Interviewer: An arginine, with the nanobody's CDR2 gathered around it, marks this helical site on prefoldin subunit alpha from Candidatus Altarchaeota.

The target reads: MKMEPSQDKENQVRGLLYQLEVGRKQLDQLVKQEQMIEGALMEINSTVDALNTLKNQKPGDAIMVQVGAGSFMKAKLEDTENVLVGIGAGMSVEKKIPDAVQALQERRTSLTESLKSLRKTMGELTLRIADLNAQAEKMMGPLA

The starting nanobody reads: EVQLVESGGGLVQAGGSLRLSCVASGISIENKYMAWYRQPPGNERDWVATIGRPTPSYADSVKGRFTVSRDNAKNTLYLQMNSLEPEDTATYYCWDRRNEIWGQGTLVTVSS

The predicted pose of the binder on its target:
Amino acid sequence: MKMEPSQDKENQVRGLLYQLEVGRKQLDQLVKQEQMIEGALMEINSTVDALNTLKNQKPGDAIMVQVGAGSFMKAKLEDTENVLVGIGAGMSVEKKIPDAVQALQERRTSLTESLKSLRKTMGELTLRIADLNAQAEKMMGPLA
Amino acid sequence: EVQLVESGGGLVQAGGSLRLSCVASGISIENKYMAWYRQPPGNERDWVATIGRPTPSYADSVKGRFTVSRDNAKNTLYLQMNSLEPEDTATYYCWDRRNEIWGQGTLVTVSS
């Protein structure tokens, strides 16, 4: 008994649609990773800017410290050469500001390269999805 | 209706510069993930650059020479292309991730 050509075409279209679903799910996962990396980069940029501002200040300079919920308190800088850097378990280590900035800049560089690599992969996946869409449309033909 | 329209392509000598524009209508490009792709003659389309929030990324072949940016007031995405090489000859496409919409493309020809 011969199989109808339309059944073979339907199976091929189903395969393309499945590959499209898989590709879009993969892209969604990469988008989540992208958002995490961007968040980390924004935090690093903020911290580097703040530390660089401290370089230009001196003990006794007035600052506003955010205490949460849009509220601030006045304070004075005690140390403009060192910062306390958290190392986990409620502990901190004192670092010279230039050393802290350098470490953050190195991490920024690493994350920026990861972001580029991720976006290259996302770009390739985007083109693959476009190709699969074109194949599926060609096999389904125009539908009014 | 969502549309992306590229412009600014043309003929330029190697070492020259061009700025491509992608004007969006029917959507706002503010804080949206958008990208530039290019298709050299006789070859497959390749990724060039992506802009998100706020960090752009570039393909290795164009890093340091190309800059992607946007003007929210004009709803326009830009690709500034400097130090152009003959290998940059291609049709350049703007792409919007959310709507999966491509522009029509603008041709850039770099002569030696």
């Amino acid at each position: 008994m011969k199989m109808e050509p339309s059944q073979d075409k339907e199976n091929q279209v189903r395969g393309l649609l499945y590959q499209l679903e898989v590709g879009r799910k993969q892209l969604d996962q990469l988008v989540k990773q992208e958002q995490m990396i961007e968040g980390a980069l924004m935090e690093i940029n903020s911290t580097v800017d703040a530390l660089n501002t401290l370089k230009n200040q001196k003990p006794g300079d007035a600052i506003m410290v955010q205490v949460g919920a849009g509220s601030f308190m006045k304070a004075k800088l005690e140390d403009t050469e060192n910062v306390l850097v958290g190392i986990g378990a409620g502990m901190s280590v004192e670092k010279k500001i230039p050393d802290a900035v350098q470490a953050l800049q190195e991490r920024r560089t690493s994350l920026t390269e990861s972001l580029k690599s991720l976006r290259k992969t996302m770009g390739e996946l985007t083109l693959r999805i476009a190709d699969l869409n074109a194949q599926a449309e060609k096999m389904m033909g125009p539908l009014a | 209706e969502v549309q992306l329209v590229e412009s600014g392509g043309g003929l330029v000598q190697a070492g020259g510069s061009l700025r491509l524009s992608c004007v969006a209508s029917g959507i706002s490009i503010e804080n949206k993930y958008m990208a530039w792709y290019r298709q050299p003659p006789g070859n497959e389309r390749d990724w060039v650059a992506t802009i998100g929030r706020p960090t752009p990324s570039y393909a290795d072949s164009v890093k340091g020479r190309f800059t992607v940016s946007r003007d929210n007031a004009k709803n326009t995405l830009y690709l500034q292309m400097n130090s152009l090489e003959p290998e940059d000859t291609a049709t350049y496409y703007c792409w919007d991730r959310r709507n999966e919409i491509w522009g029509q493309g603008t041709l850039v020809t770099v002569s030696s």

How do they meet?

Designer: That arginine is the target's Arg119, numbering each chain sequentially, without an antibody scheme. CDR1 faces the target's Glu34 and Glu38, CDR3 reaches its Arg24, and the framework covers its Leu127. All structures and outcomes here are computed predictions, untested by experiment.

Interviewer: What does mutating the binder's arginine 97 to tyrosine, in CDR3, do?

Designer: It ranks far below the start, our reference until something beats it. Arg97 touches the target's Val31 and forms a salt bridge with Glu34. The variant has no reliable placement, so the cause is unclear.

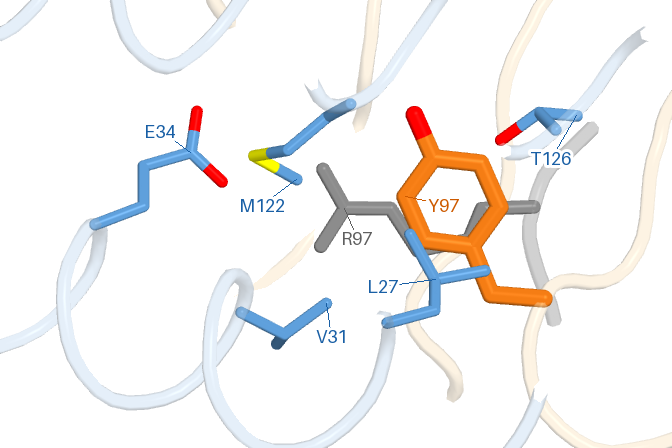
Arginine 97 to tyrosine near target Val31 and Glu34, with the old side chain gray, the new orange and target residues blue. Here and below, any dashes link polar atoms that lie close in one sampled model; the discussion ignores those that don't recur across predictions.

Interviewer: And tyrosine 33 to phenylalanine, glycine 52 to phenylalanine, threonine 55 to valine and glutamate 100 to aspartate, across all three CDRs?

Designer: A much weaker binder is expected, with no dependable pose. Phenylalanine cannot make Tyr33's hydrogen bond to target Glu38, a ring at 52 may crowd the interface, and the shorter aspartate may miss target Arg24. No single mutation can be blamed.

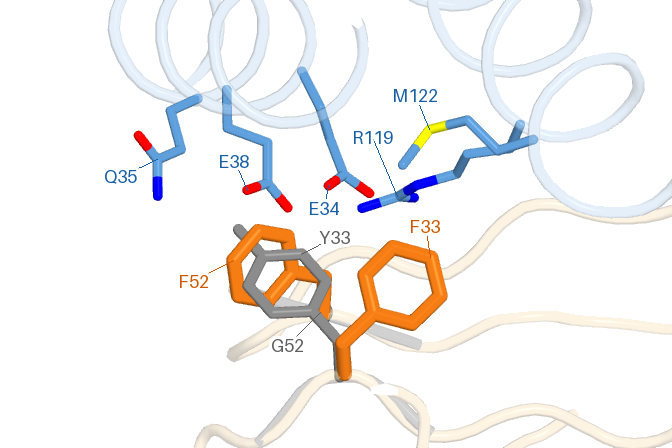
Tyrosine 33 and glycine 52 to phenylalanine, overlaid on the reference pose near target Glu34, Glu38 and Arg119.

Interviewer: What about glutamate 100 to leucine alone, in CDR3?

Designer: That ranks far lower and cannot be placed confidently. Leucine has no charge to pair with the target's Arg24, which suggests that Glu100's salt bridge matters.

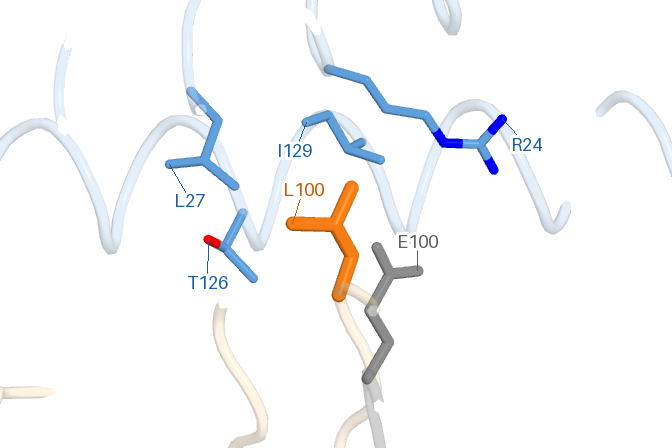
Glutamate 100 to leucine near target Arg24 and Leu27.

Interviewer: Take asparagine 31 to glycine, arginine 53 to tyrosine, arginine 97 to leucine and glutamate 100 to arginine.

Designer: The set ranks far lower, with its pose uncertain. A positive charge facing the target's Arg24 could be repelled, but this step cannot separate the mutations.

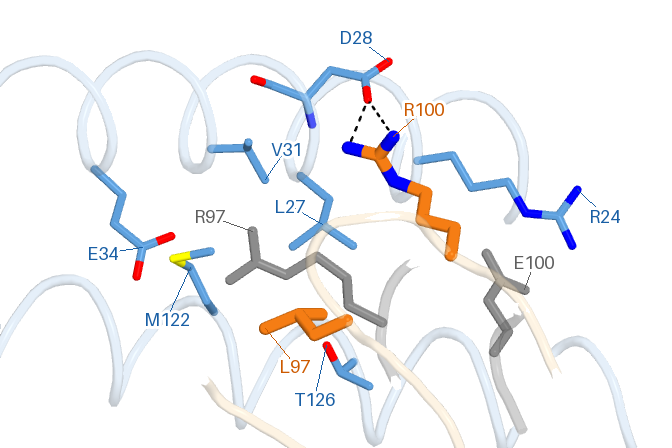
Arginine 97 to leucine and glutamate 100 to arginine near target Arg24, Val31 and Glu34.

Interviewer: How about serine 28 to threonine and tyrosine 33 to histidine in CDR1, with proline 54 to histidine and threonine 55 to serine in CDR2?

Designer: This ranks higher and becomes the reference. His33 trades tyrosine's hydrogen bond to target Glu38 for one to Glu34, and rests against Met122. Binder Arg53 gains a salt bridge to target Glu38 and a hydrogen bond to Gln35's backbone, while binder Arg97 loses its salt bridge. Positions 54 and 55 keep their contacts, and 28 still has no steady one. His33 plausibly drives the rearrangement, but the credit belongs to the group.

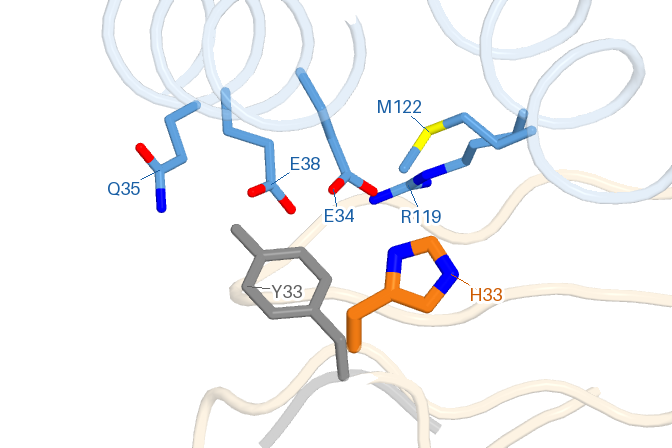
Tyrosine 33 to histidine near target Glu34, Glu38 and Met122.

Interviewer: From there, arginine 97 to leucine by itself?

Designer: It is expected to be a stronger binder, and carries forward. Leucine keeps the contact with target Val31 and adds Leu27, while binder His33 settles against target Glu34. With the salt bridge already gone, an aliphatic side chain probably suits this hydrophobic patch better.

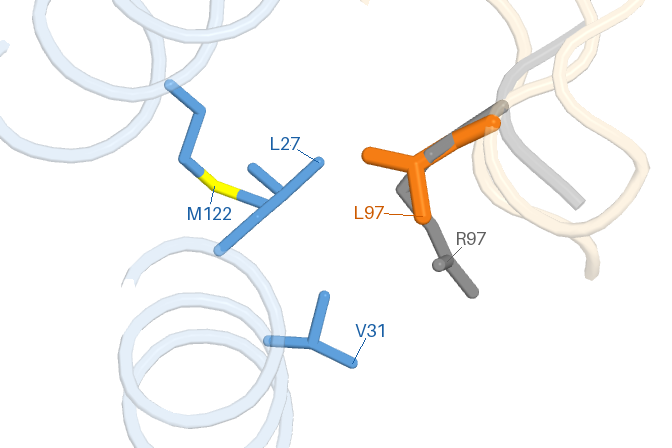
Arginine 97 to leucine near target Leu27 and Val31.

Interviewer: And tryptophan 95 to histidine, also in CDR3?

Designer: It ranks higher, giving a new reference. Either ring lies against the target's Thr126, and binder Leu97 loses touch with target Val31, so the contacts don't explain the gain.

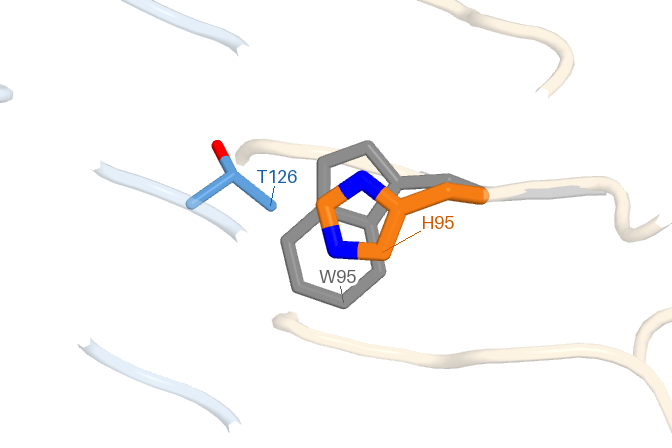
Tryptophan 95 to histidine beside target Thr126.

Interviewer: What comes of threonine 50 to tryptophan, histidine 54 to isoleucine, serine 55 to valine and glutamate 100 to tryptophan?

Designer: They rank far lower. These hydrophobic replacements add contacts with the target's Met122, Leu115, Leu27 and Ile129, but its Arg24 loses the salt bridge. The binder's His33, Tyr37 and Trp47 also lose packing, perhaps displaced by the added bulk.

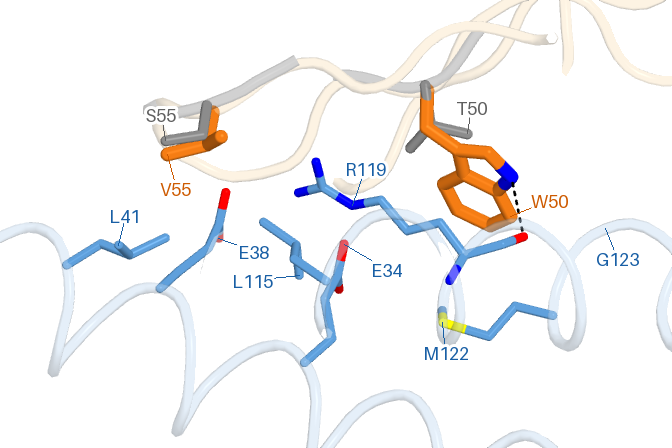
Serine 55 to valine and threonine 50 to tryptophan near target Leu115, Arg119 and Met122.

Interviewer: Arginine 53 to lysine, in CDR2?

Designer: The ranking is essentially unchanged, so the reference stays. The hydrogen bond to the backbone of target Gln35 goes, apparently at little cost, while the binder's own backbone still bonds to target Glu38.

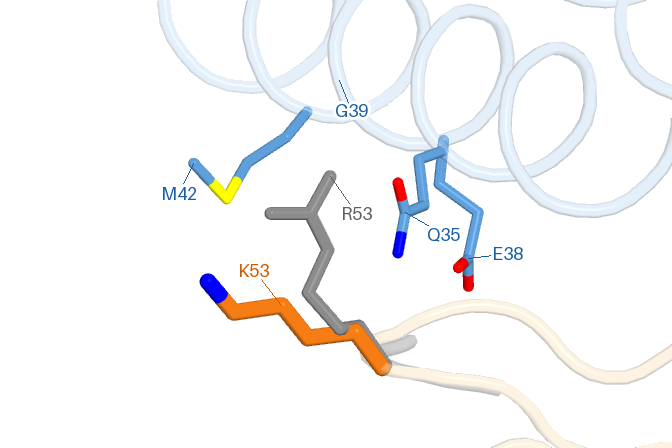
Arginine 53 to lysine near target Gln35 and Glu38.

Interviewer: What about histidine 33 to phenylalanine?

Designer: The prediction is a much weaker binder. Phenylalanine lies against the target's Glu34, Arg119 and Met122 but cannot hydrogen-bond to Glu34. Covering a carboxylate without offering a partner is probably costly, and new bonds from binder Ser55 to target Glu38 don't compensate.

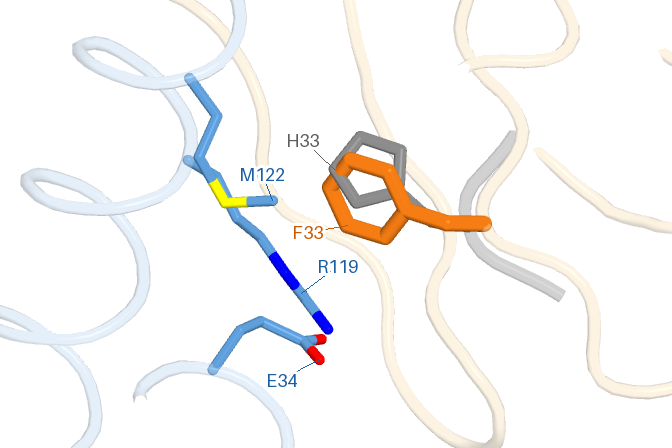
Histidine 33 to phenylalanine near target Glu34, Arg119 and Met122.

Interviewer: And arginine 53 to tyrosine alone?

Designer: It ranks about level and isn't kept. The ring exchanges the bond to target Gln35 for contact with Met42, and the backbone bond to Glu38 persists.

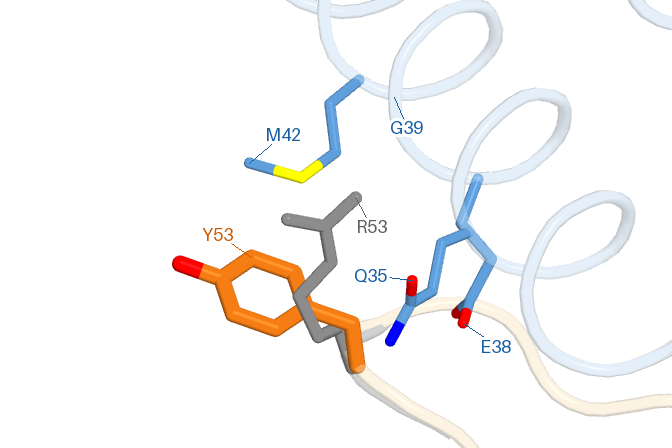
Arginine 53 to tyrosine near target Gln35, Glu38 and Met42.

Interviewer: Suppose a step combines asparagine 31 to glycine, histidine 33 to tyrosine, leucine 97 to isoleucine and glutamate 100 to arginine.

Designer: It falls far below the reference. Tyr33 lacks the hydrogen bond to target Glu34, and Arg100, though paired with target Asp28, sits near the like charge of Arg24. Either could contribute, while contacts at 31 and 97 are unchanged.

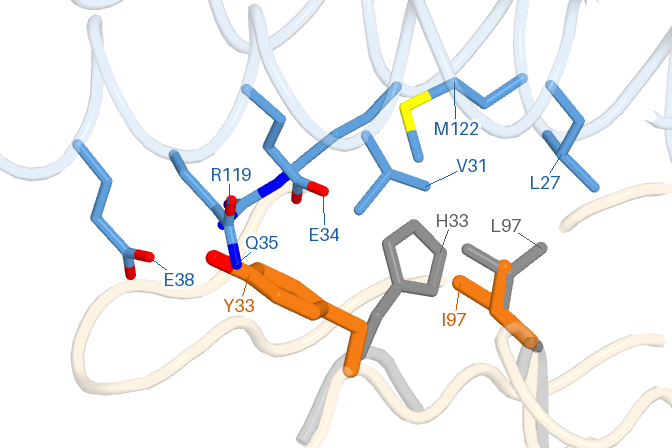
Histidine 33 to tyrosine and leucine 97 to isoleucine near target Leu27, Glu34 and Gln35.

Interviewer: Proline 56 to glycine, in CDR2?

Designer: Predicted binding is about the same, and proline stays. Both residues only graze the target's Arg119. Binder Trp47 gains contact with target Gly123, and binder Arg53 a salt bridge to target Glu38, without evident benefit.

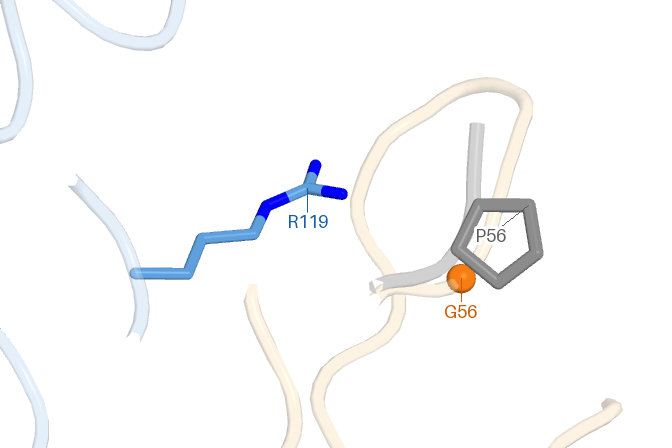
Proline 56 to glycine beside target Arg119.

Interviewer: How does arginine 53 to methionine fare?

Designer: It roughly ties with the reference, which stands. Methionine drops the bond to target Gln35, leans on Glu38 and keeps the backbone bond to it. This position seems to work mainly through its backbone.

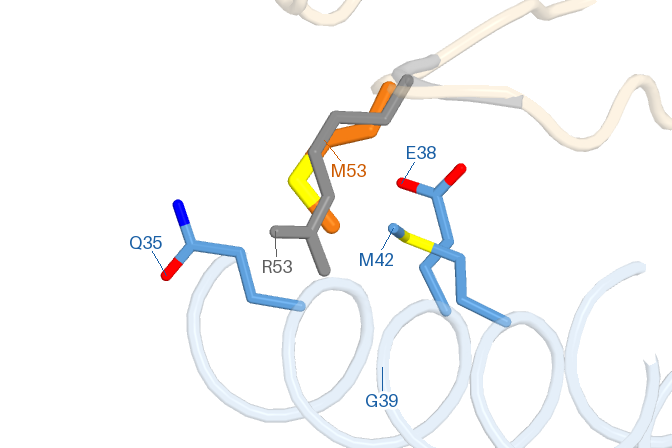
Arginine 53 to methionine near target Gln35 and Glu38.

Interviewer: And histidine 54 to tryptophan, serine 55 to tryptophan, histidine 95 to threonine and leucine 97 to valine?

Designer: Together they rank lower. Trp55 spreads over the target's Glu38, Leu41, Asn45, Arg108 and Leu115, but binder position 95 loses target Thr126, and binder Trp47 leaves target Arg119. Those losses may outweigh the wider coverage.

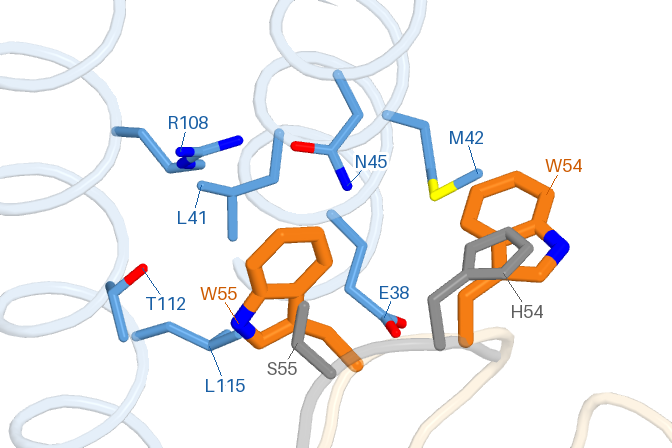
Histidine 54 and serine 55 to tryptophan near target Glu38, Leu41, Met42 and Leu115.

Interviewer: What does threonine 50 to arginine do, in CDR2?

Designer: It is expected to bind much more weakly. The side chain shifts from target Arg119 to Met122, binder His33 loses its packing, and binder Arg53 loses its backbone bond to target Glu38. As with tryptophan here, a large residue may be crowding out His33.

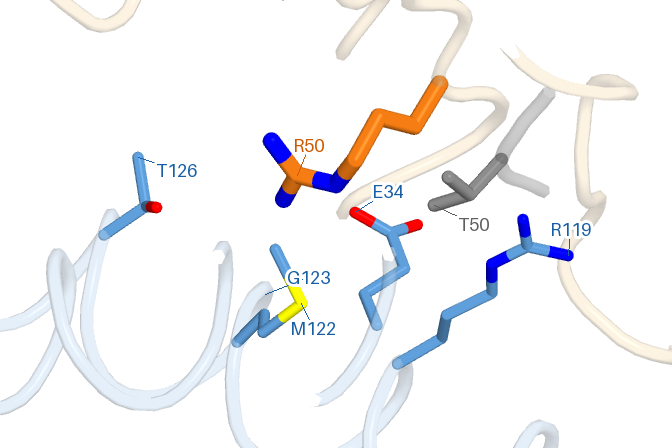
Threonine 50 to arginine near target Glu34, Arg119 and Met122.

Interviewer: Which design ranks highest overall?

Designer: The one carrying Thr28, His33, His54, Ser55, His95 and Leu97. It ranks far above the start, with a confidently predicted interface.

Its sequence is: EVQLVESGGGLVQAGGSLRLSCVASGITIENKHMAWYRQPPGNERDWVATIGRHSPSYADSVKGRFTVSRDNAKNTLYLQMNSLEPEDTATYYCHDLRNEIWGQGTLVTVSS

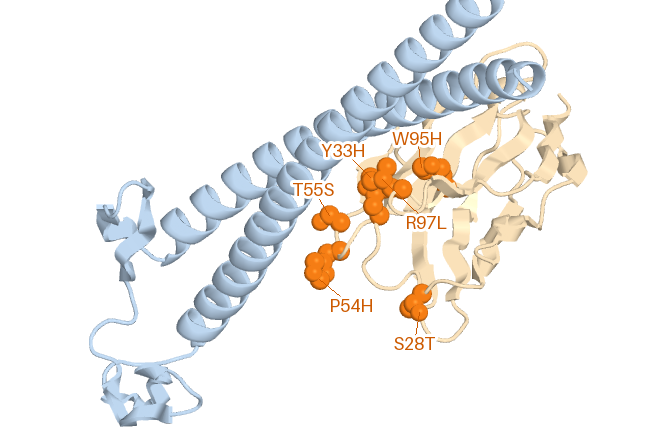
The final complex, with the target pale blue, the binder pale orange and side chains that differ from the start as orange spheres.

Interviewer: So what does this target want from a binder?

Designer: The predictions favor histidine at 33, bonding to target Glu34 and touching Met122, and glutamate at 100, pairing with target Arg24. They prefer leucine at 97 against target Leu27, histidine at 95 against target Thr126, and a small residue such as threonine at 50. The backbone of positions 53 to 55 bonds to the target's Glu38 and Arg119, with varied side chains tolerated at 53.

In the framework, never varied here, Tyr37, Arg45 and Trp102 cover target Leu127, Trp47 lies on target Arg119, and Asp60 and Lys63 pair with target Lys116 and Glu113.

The predictions disfavor phenylalanine at 33, bulk at 50, losing the acid at 100 and, at least in the starting design, tyrosine at 97. They also argue against adding large hydrophobic residues at the expense of existing contacts.